# Designing a nanobody against an angiopoietin-1-like protein

The target is an angiopoietin-1-like protein from oysters (Ostreidae), or possibly one domain of it: MDISEGGWTVIQNRFNGSLDFNRNWTDYKNGFGSPIGEYWIGNEVIYELTKNLSNFLHVTIMLTNVISLFQQYETLSIANELDNYILYLVGNSSGTLGDRMIKVPSGGKLNGMRFSTKDRDNDRHPGSCANKHLGGWWHNSCHDLYGSSSWIQPWYPKIGGGALIRETVMMVKRSYGKTTRSKSVSRNGRGNLLFWIFLQEL

The starting nanobody, numbered sequentially rather than by an antibody scheme: QVQLVESGGGLVQPGRSLRLSCAASGYTLSSAIMAWYRQAPGKQRELVASIISDDDTIYADSVKGRFTISRDNGKNTVYLQMNSLKPEDTAVYYCNVIVRDYWGQGTQVTVSS

The predicted pose of the binder on its target:
């Protein structure tokens, strides 16, 4: 997917397991990997994109049988680092994956959770969910149905297992209000540095 | 036009209680995620509490067990009940609608003997 296709910003992409996502707090804060490969954009960037402005969150999961599933949330915001990047999802969601972030029948919702990494445990579990599942995320108690791989975190039960997942993409887009100025990458390749440089508000 | 108006601040002795109110006009709070922030002199504004739903609240570690956020949708008002106040709770307290740039003017809370 092109970085600026319809004004979407990719915040996470995983498709072959080549990048280690079992990273520390500082790496999740600053971002890691490369926009032309697997990466996490950085919690500071997500905070700046979402702090006072409504942004859709779109999640896509491609399965090994090439079926693509998605869920779109009306508004994503995360708190700043001082508040451990608390996840806020406002409004409803729609899609083919089902909501695994706002309301979950088992009570393992992610809305309102602090971000956790292997070196900073902010979950509700006595142990570290980030260590157990080898990845930073807004972990709740990690004994819910999706808890064995950082590839697919909340949607494991819908899909039937982590081994069936080929690719995940998380994207945000300004839903209404101020225009965020960004530089479009016209090639279908991965123009990583330009992607990060042009996060401005008008 | 949206307005958030905080009230209920003041000077109190350590160990006492205050109840802050945030009344909204021009915006319906029942579907919003609401937060209380505080800012002490020379410090960054920090989250005190937020309410996602009546049964889903978040508290800063420094206030957990002492403060309670609640909401009255009939009055379009959010509350912060602050018990067992300490001098380190001294700050200007602000009400905010998460995701929106809607802030109140702030209400001063001073805890001093």
């Amino acid at each position: 997917m092109d970085i600026s296709e319809g004004g979407w910003t990719v915040i996470q992409n995983r498709f072959n397991g080549s990048l280690d996502f079992n990273r520390n707090w500082t790496d999740y804060k600053n971002g890691f990997g490369s926009p032309i490969g697997e990466y996490w954009i950085g919690n500071e960037v997500i905070y700046e994109l979402t702090k006072n402005l409504s942004n859709f969150l779109h999640v896509t999961i491609m399965l090994t049988n090439v079926i693509s599933l998605f869920q779109q949330y009306e508004t994503l915001s995360i708190a700043n680092e001082l508040d451990n990047y608390i996840l806020y999802l406002v409004g409803n969601s729609s899609g083919t994956l089902g909501d695994r972030m706002i309301k979950v029948p088992s009570g393992g919702k992610l809305n309102g959770m602090r971000f956790s990494t292997k070196d900073r445990d902010n979950d509700r579990h006595p142990g570290s969910c980030a260590n157990k599942h080898l990845g930073g995320w807004w972990h709740n108690s990690c004994h819910d149905l999706y808890g064995s791989s950082s590839w697919i975190q909340p949607w494991y039960p819908k899909i039937g297992g982590g081994a069936l997942i080929r690719e995940t993409v998380m994207m945000v887009k300004r839903s209404y209000g101020k225009t965020t100025r960004s530089k479009s990458v016209s090639r279908n390749g991965r123009g990583n540095l330009l992607f990060w440089i042009f996060l401005q508000e008008l | 036009q949206v307005q958030l108006v905080e009230s209920g601040g003041g000077l109190v002795q350590p160990g006492r209680s205050l109840r802050l109110s945030c009344a909204a006009s021009g915006y319906t709070l029942s579907s919003a995620i609401m937060a209380w922030y505080r800012q002490a002199p020379g410090k960054q504004r920090e989250l005190v509490a937020s309410i996602i739903s009546d049964d889903d609240t978040i508290y800063a570690d420094s206030v957990k067990g002492r403060f309670t956020i609640s909401r009255d949708n009939g009055k379009n008002t959010v509350y912060l009940q602050m018990n067992s106040l300490k001098p380190e709770d001294t700050a200007v307290y602000y009400c905010n609608v998460i995701v929106r740039d809607y802030w109140g003017q702030g209400t001063q809370v001073t805890v001093s003997s």

All structures and outcomes here are computed predictions, and none has been tested experimentally.

1. What happens when the nanobody takes Ile52 to Arg in CDR2 and Val99 to Phe in CDR3? Predicted affinity falls sharply. In the starting design, our first reference, Ile52 rests against the target's Asn111, and Val99 against its Ser54 and Thr75. The variant cannot be placed reliably on the target, so the new charge and the extra bulk are only suspects.

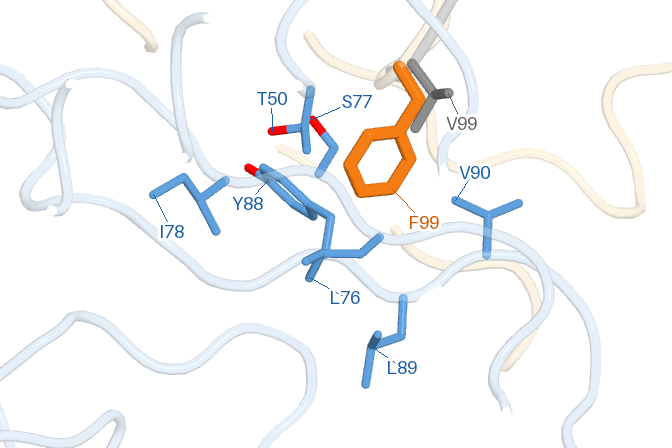
Val99 to Phe, overlaid on the reference pose near target Thr50, Ser77 and Val90, with the old side chain gray, the new one orange and target residues blue. Here and below, any dashes link polar atoms that lie close in one sampled model; some don't hold up in repeat predictions, and the text doesn't count them.

2. How does the nanobody fare with Val99 to Met and Asp101 to Asn, both in CDR3? Computed binding goes down a long way. In the reference, Asp101 lies against the target's Asn52. Asparagine keeps its shape but drops its charge, while methionine may be too long for valine's place by target Ser54 and Thr75. No dependable pose emerges to tell these effects apart.

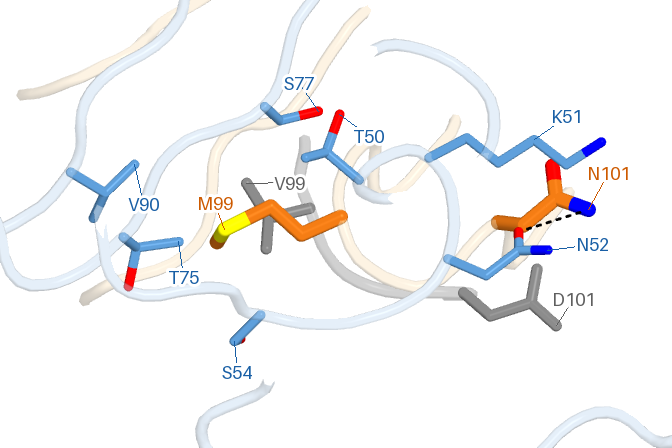
Val99 to Met and Asp101 to Asn, with target Asn52, Ser54 and Thr75.

3. What about Arg100 to His and Asp101 to Gly in the same loop? Predicted binding is improved, and this variant becomes the reference. Arg100 only grazes the target's Asn52 and Ser54, whereas His100 settles against target Tyr176. Gly101 gives up the aspartate's packing on Asn52. The new ring contact, the removal of charges or glycine's freer backbone could each contribute.

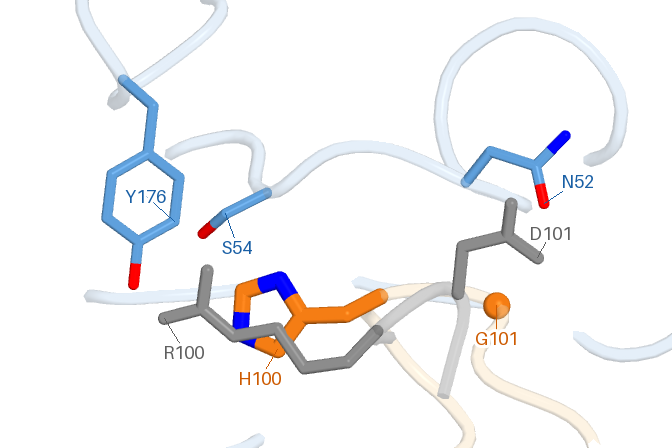
Arg100 to His and Asp101 to Gly, with target Asn52, Ser54 and Tyr176.

4. What follows from Ile33 to Trp in CDR1 and Ile58 to Gln in CDR2? The modelled interface deteriorates badly. Both isoleucines press on the target's Tyr88, with Ile33 also reaching its Val90, and Ile58 its Ile86 and Gly112. A much larger ring or a polar amide plausibly disturbs this mostly hydrophobic fit, though the variant's placement is too uncertain to show it.

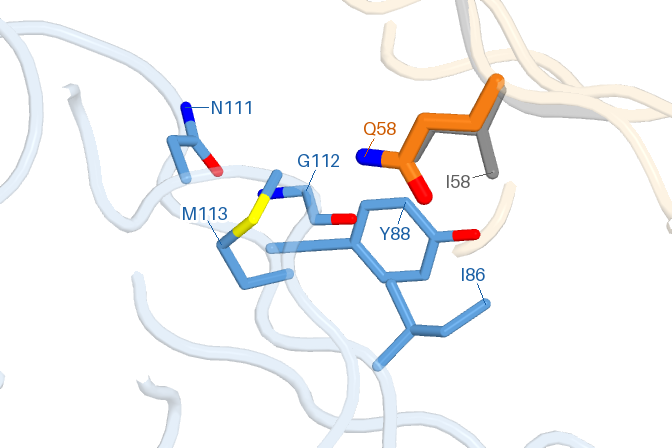
Ile58 to Gln, overlaid on the reference pose near target Ile86, Tyr88 and Gly112.

5. Where do Tyr59 to His in CDR2 and Val99 to Ala in CDR3 lead? Predicted affinity rises, and both replacements join the reference. Tyr59 has a backbone hydrogen bond to the target's Arg114, which His59 merely brushes. Ala99 loses valine's packing on target Ser54 and Thr75, and its backbone pairs with that of Ser54 instead of Leu53. The nanobody's His100 also leaves target Tyr176. These changes, mostly losses, do not readily explain the gain, though a smaller side chain may let the loop sit more comfortably.

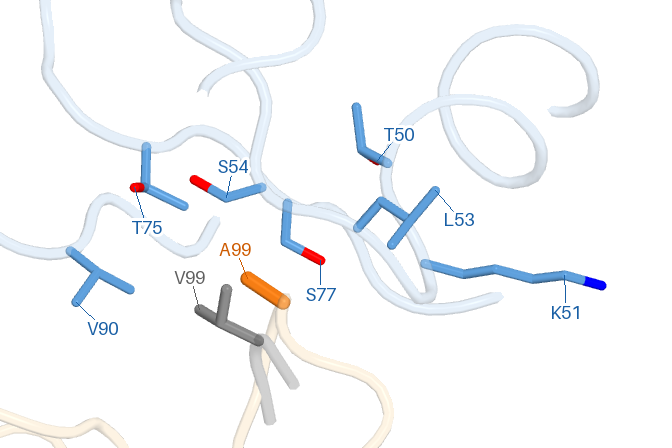
Val99 to Ala, with target Leu53, Ser54 and Thr75.

6. What do Ser50 to Gly in CDR2 and Ala99 to Ile in CDR3 do? Predicted binding is greatly reduced. The nanobody's Ser50 both packs against and hydrogen bonds to the target's Tyr88, and glycine has no side chain for either job. Isoleucine adds branched bulk where the two backbones meet. Either could matter, and there is no trustworthy pose to decide.

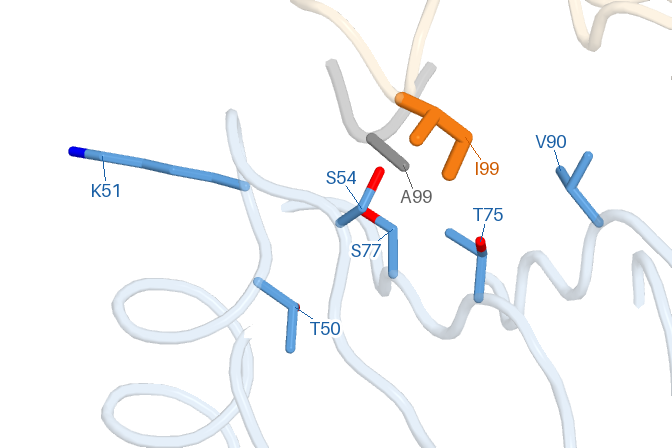
Ala99 to Ile, with target Ser54, Thr75 and Val90.

7. Does Gly101 to Ser, alone in CDR3, make a difference? Predicted binding is essentially unchanged, so the reference keeps glycine. By now the backbone of Gly101 hydrogen bonds to that of the target's Asn52. Serine preserves this bond and adds some packing on the same residue, which suggests that a small side chain fits here without offering much.

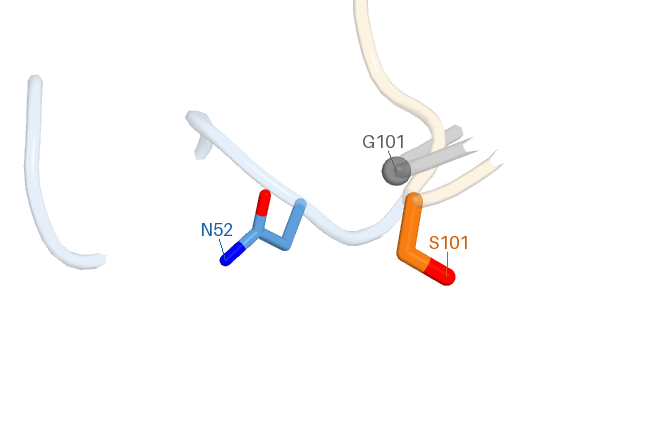
Gly101 to Ser, with target Asn52.

8. How do Ser50 to His in CDR2 and Ile98 to Val in CDR3 play out? Computed binding goes down steeply. Both original residues touch the target's Tyr88. Histidine may crowd that ring, while valine, one carbon smaller than isoleucine, may cover it less well. The variant has no reliable placement in which to check either idea.

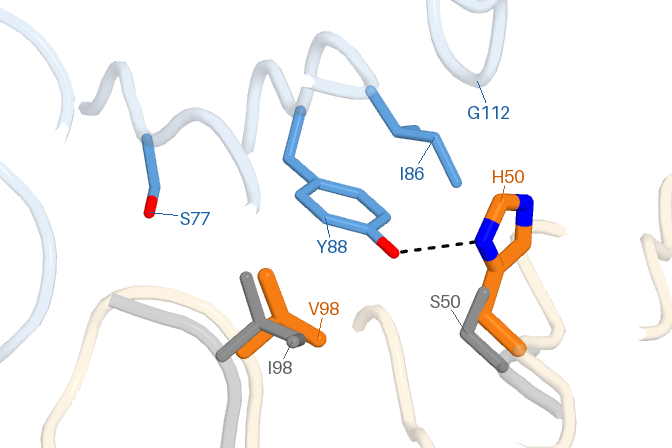
Ser50 to His and Ile98 to Val, with target Ser77, Ile86 and Tyr88.

9. What if CDR3 takes His100 to Gly and Gly101 to Asp? Predicted affinity falls far below that of the reference, and the pose becomes uncertain. His100 only skims the target's Asn52 and Ser54, so lost contacts explain little. Moving the glycine and restoring the aspartate might reshape the loop and disturb its backbone bond to Asn52.

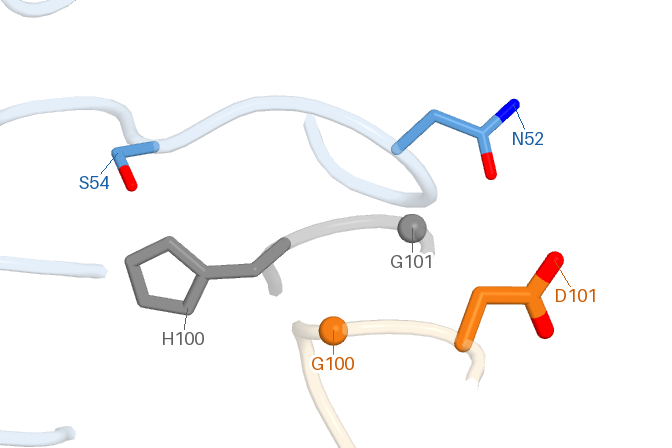
His100 to Gly and Gly101 to Asp, with target Asn52 and Ser54.

10. And Ala99 to Arg with Gly101 to Thr? The modelled interface deteriorates severely. In the reference, these small CDR3 residues pair backbone to backbone with the target's Ser54 and Asn52, respectively. A long, charged arginine or a branched threonine could hinder so close an approach, although the new contacts cannot be read with confidence.

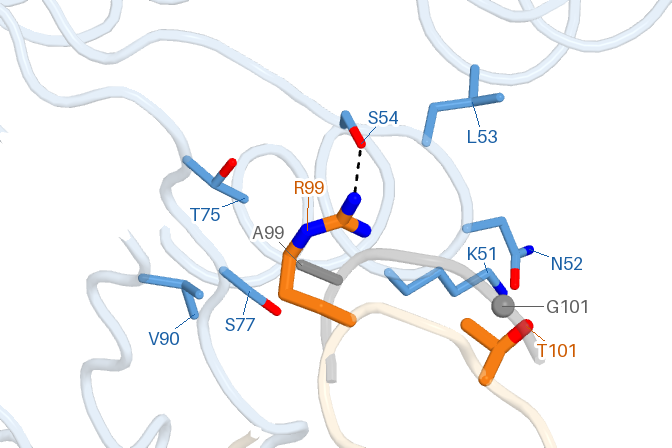
Ala99 to Arg and Gly101 to Thr, with target Asn52, Ser54 and Thr75.

11. What comes of Ala99 to Leu and His100 to Arg? There is a large fall in predicted affinity, with no convincing pose. Arginine is the nanobody's original residue at 100, where it makes only glancing contact, much as histidine now does. Leucine's bulk beside the backbone bond to target Ser54 is a plausible cause, but the pair does not isolate it.

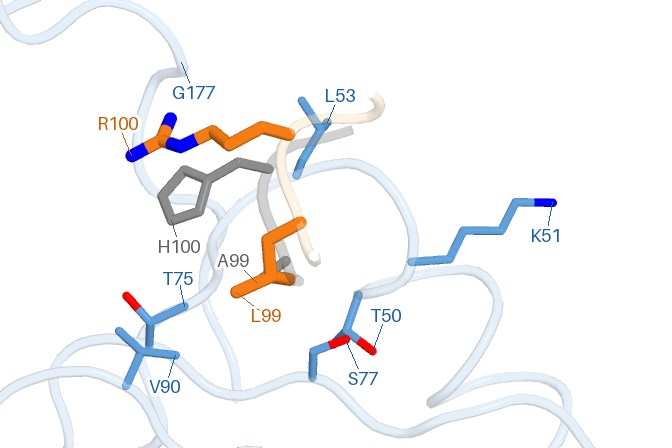
Ala99 to Leu and His100 to Arg, with target Leu53, Thr75 and Gly177.

12. How does the nanobody respond to Ile33 to Val and Ala99 to Val? Computed binding goes down. Val33 still touches the target's Tyr88 and Val90. Val99 packs against target Ser54, Thr75 and Val90, and its backbone bond shifts back to Leu53. Elsewhere, a salt bridge between the nanobody's framework Asp61 and target Arg114 disappears. Extra packing in one spot need not make a better interface overall.

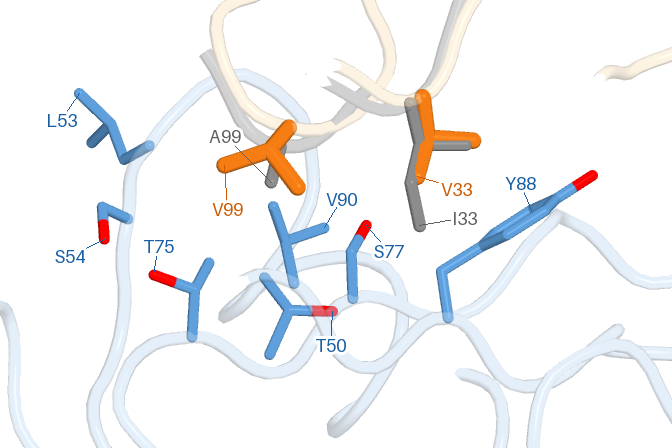
Ala99 to Val and Ile33 to Val, with target Leu53, Ser54, Tyr88 and Val90.

13. What is the effect of Asp56 to Trp in CDR2 and Ala99 to Glu in CDR3? Predicted binding is reduced drastically. Asp56 forms a salt bridge with the target's Lys109, which tryptophan cannot reproduce. Glutamate brings length and charge to the backbone contact with target Ser54. Both are possible costs, but the variant's position on the target is unresolved.

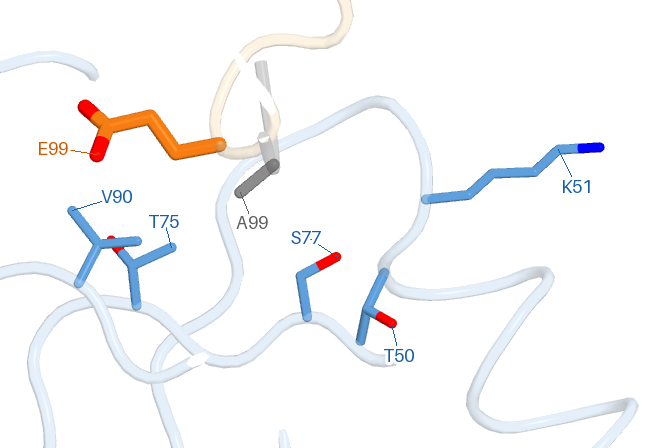
Ala99 to Glu, overlaid on the reference pose near target Lys51, Thr75 and Val90.

14. What does Ile98 to Lys in CDR3 do by itself? Predicted affinity falls steeply, and here a single replacement is responsible. Ile98 lies against the target's Tyr88. No credible pose remains, but the likely reason is that a flexible, charged lysine substitutes poorly for a compact hydrophobic group beside an aromatic ring.

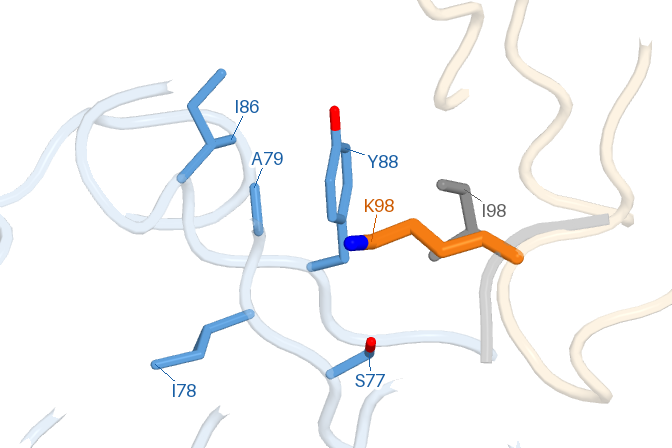
Ile98 to Lys, overlaid on the reference pose near target Ser77, Ile86 and Tyr88.

15. How about Asp56 to Ile and Ile58 to Asn, both in CDR2? The modelled interface deteriorates greatly. Ile56 touches the target's Lys109 but cannot pair with its charge. Asn58 keeps contact with target Ile86 and hydrogen bonds to the backbone of Gly112, yet loses Tyr88. The nanobody's framework Leu47 also loses its backbone bond to target Asp83. New contacts, from nanobody Ile52 to target Gly112 and from the backbone of nanobody Ala99 to target Ser54, apparently fail to compensate.

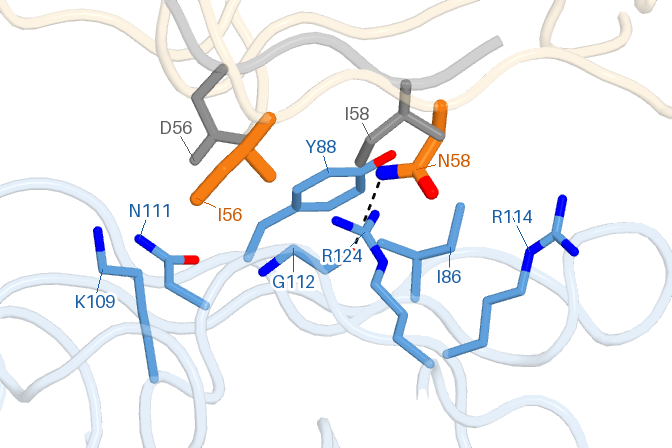
Ile58 to Asn and Asp56 to Ile, with target Ile86, Tyr88, Lys109 and Gly112.

16. What happens with Ser50 to Val and Ile98 to Trp? Computed binding goes down heavily. Both nanobody positions border the target's Tyr88. Valine lacks serine's hydrogen-bonding hydroxyl, and tryptophan, though hydrophobic, may be too large for isoleucine's space. With no settled pose, the blame cannot be divided.

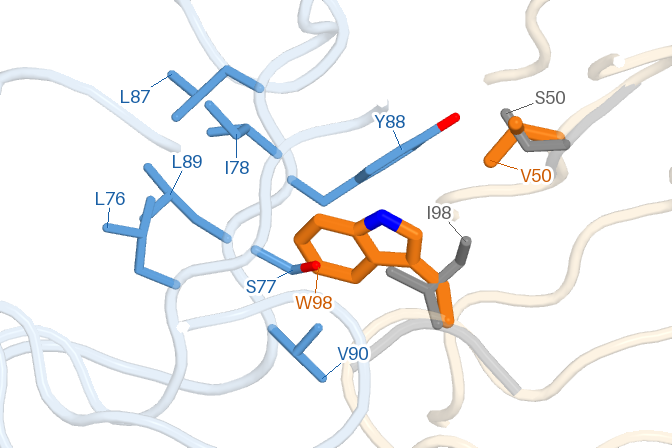
Ile98 to Trp and Ser50 to Val, overlaid on the reference pose near target Ser77, Tyr88 and Val90.

17. Where do Ser31 to His in CDR1 and Asp56 to Phe in CDR2 leave the design? Predicted binding is much reduced. Ser31 hardly reaches the target's Val90, whereas Asp56 pairs with its Lys109. Losing that salt bridge is the simpler explanation, but the variant's placement is unreliable and the histidine may also contribute.

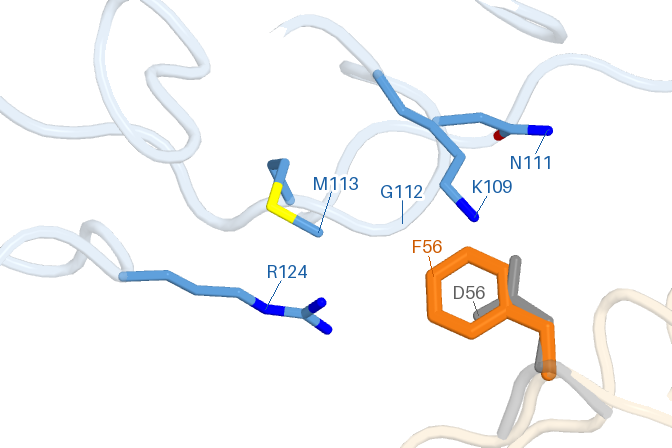
Asp56 to Phe, with target Lys109, Asn111 and Arg124.

18. What does Ile52 to Phe in CDR2 do by itself? The modelled interface improves, and the variant becomes the reference. Phenylalanine keeps the contacts that Ile52 now has with the target's Tyr88 and Asn111, and extends to Gly112. The nanobody's Asp54 also gains a salt bridge to target Lys109. The broad ring probably covers this surface more fully, and may help position the neighbouring loop residues.

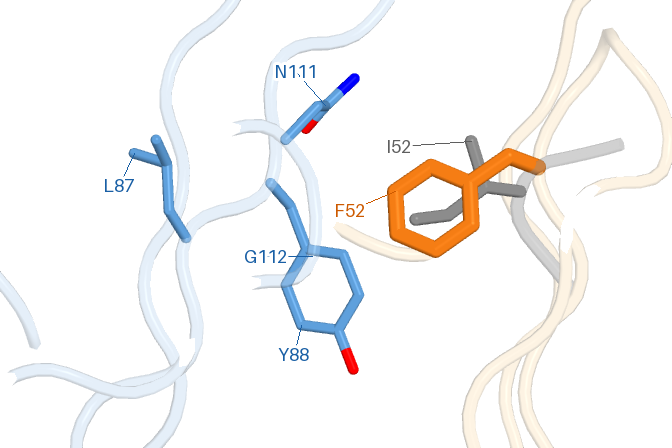
Ile52 to Phe, with target Tyr88, Asn111 and Gly112.

This last variant is the best overall, with predicted binding far above that of the start. It carries Ile52 to Phe, Tyr59 to His, Val99 to Ala, Arg100 to His and Asp101 to Gly.

Its sequence: QVQLVESGGGLVQPGRSLRLSCAASGYTLSSAIMAWYRQAPGKQRELVASIFSDDDTIHADSVKGRFTISRDNGKNTVYLQMNSLKPEDTAVYYCNVIAHGYWGQGTQVTVSS

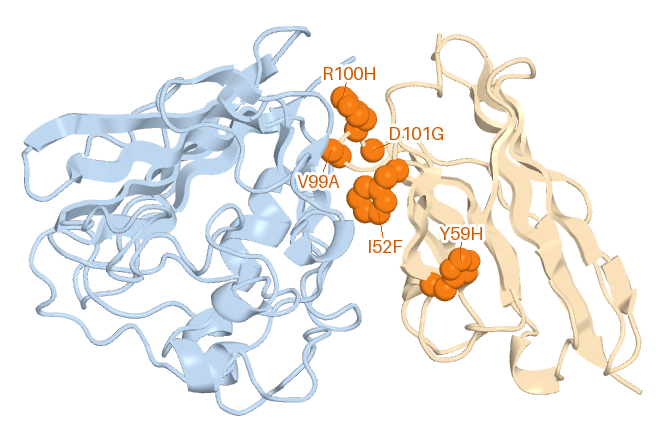
The whole final complex, with the target pale blue, the nanobody pale orange and the side chains that differ from the start as orange spheres.

So what does this target want from a binder? Above all, the predictions favor a close, mostly hydrophobic fit around its Tyr88. The nanobody supplies this with isoleucines at 33, 58 and 98, an aromatic ring at 52 and a small hydrogen-bonding serine at 50. The evidence is cleanest for Phe52 and Ile98, since each position is tested by a single replacement.

Around that core, the predictions favor acidic side chains facing the target's positive charges: nanobody Asp54 and Asp56 with Lys109, and Asp61 with Arg114. Framework Leu47 adds packing and a backbone bond to target Asp83. In CDR3 they favor small residues, with alanine at 99 pairing with the backbone of target Ser54, and glycine or serine at 101.

The predictions argue against lysine at 98, tryptophan at 33 or 98, polar amides at 58, anything larger than alanine at 99, and giving up Ser50 or Asp56. Apart from the lysine, these warnings come from paired replacements, so they are patterns to heed rather than effects established one residue at a time.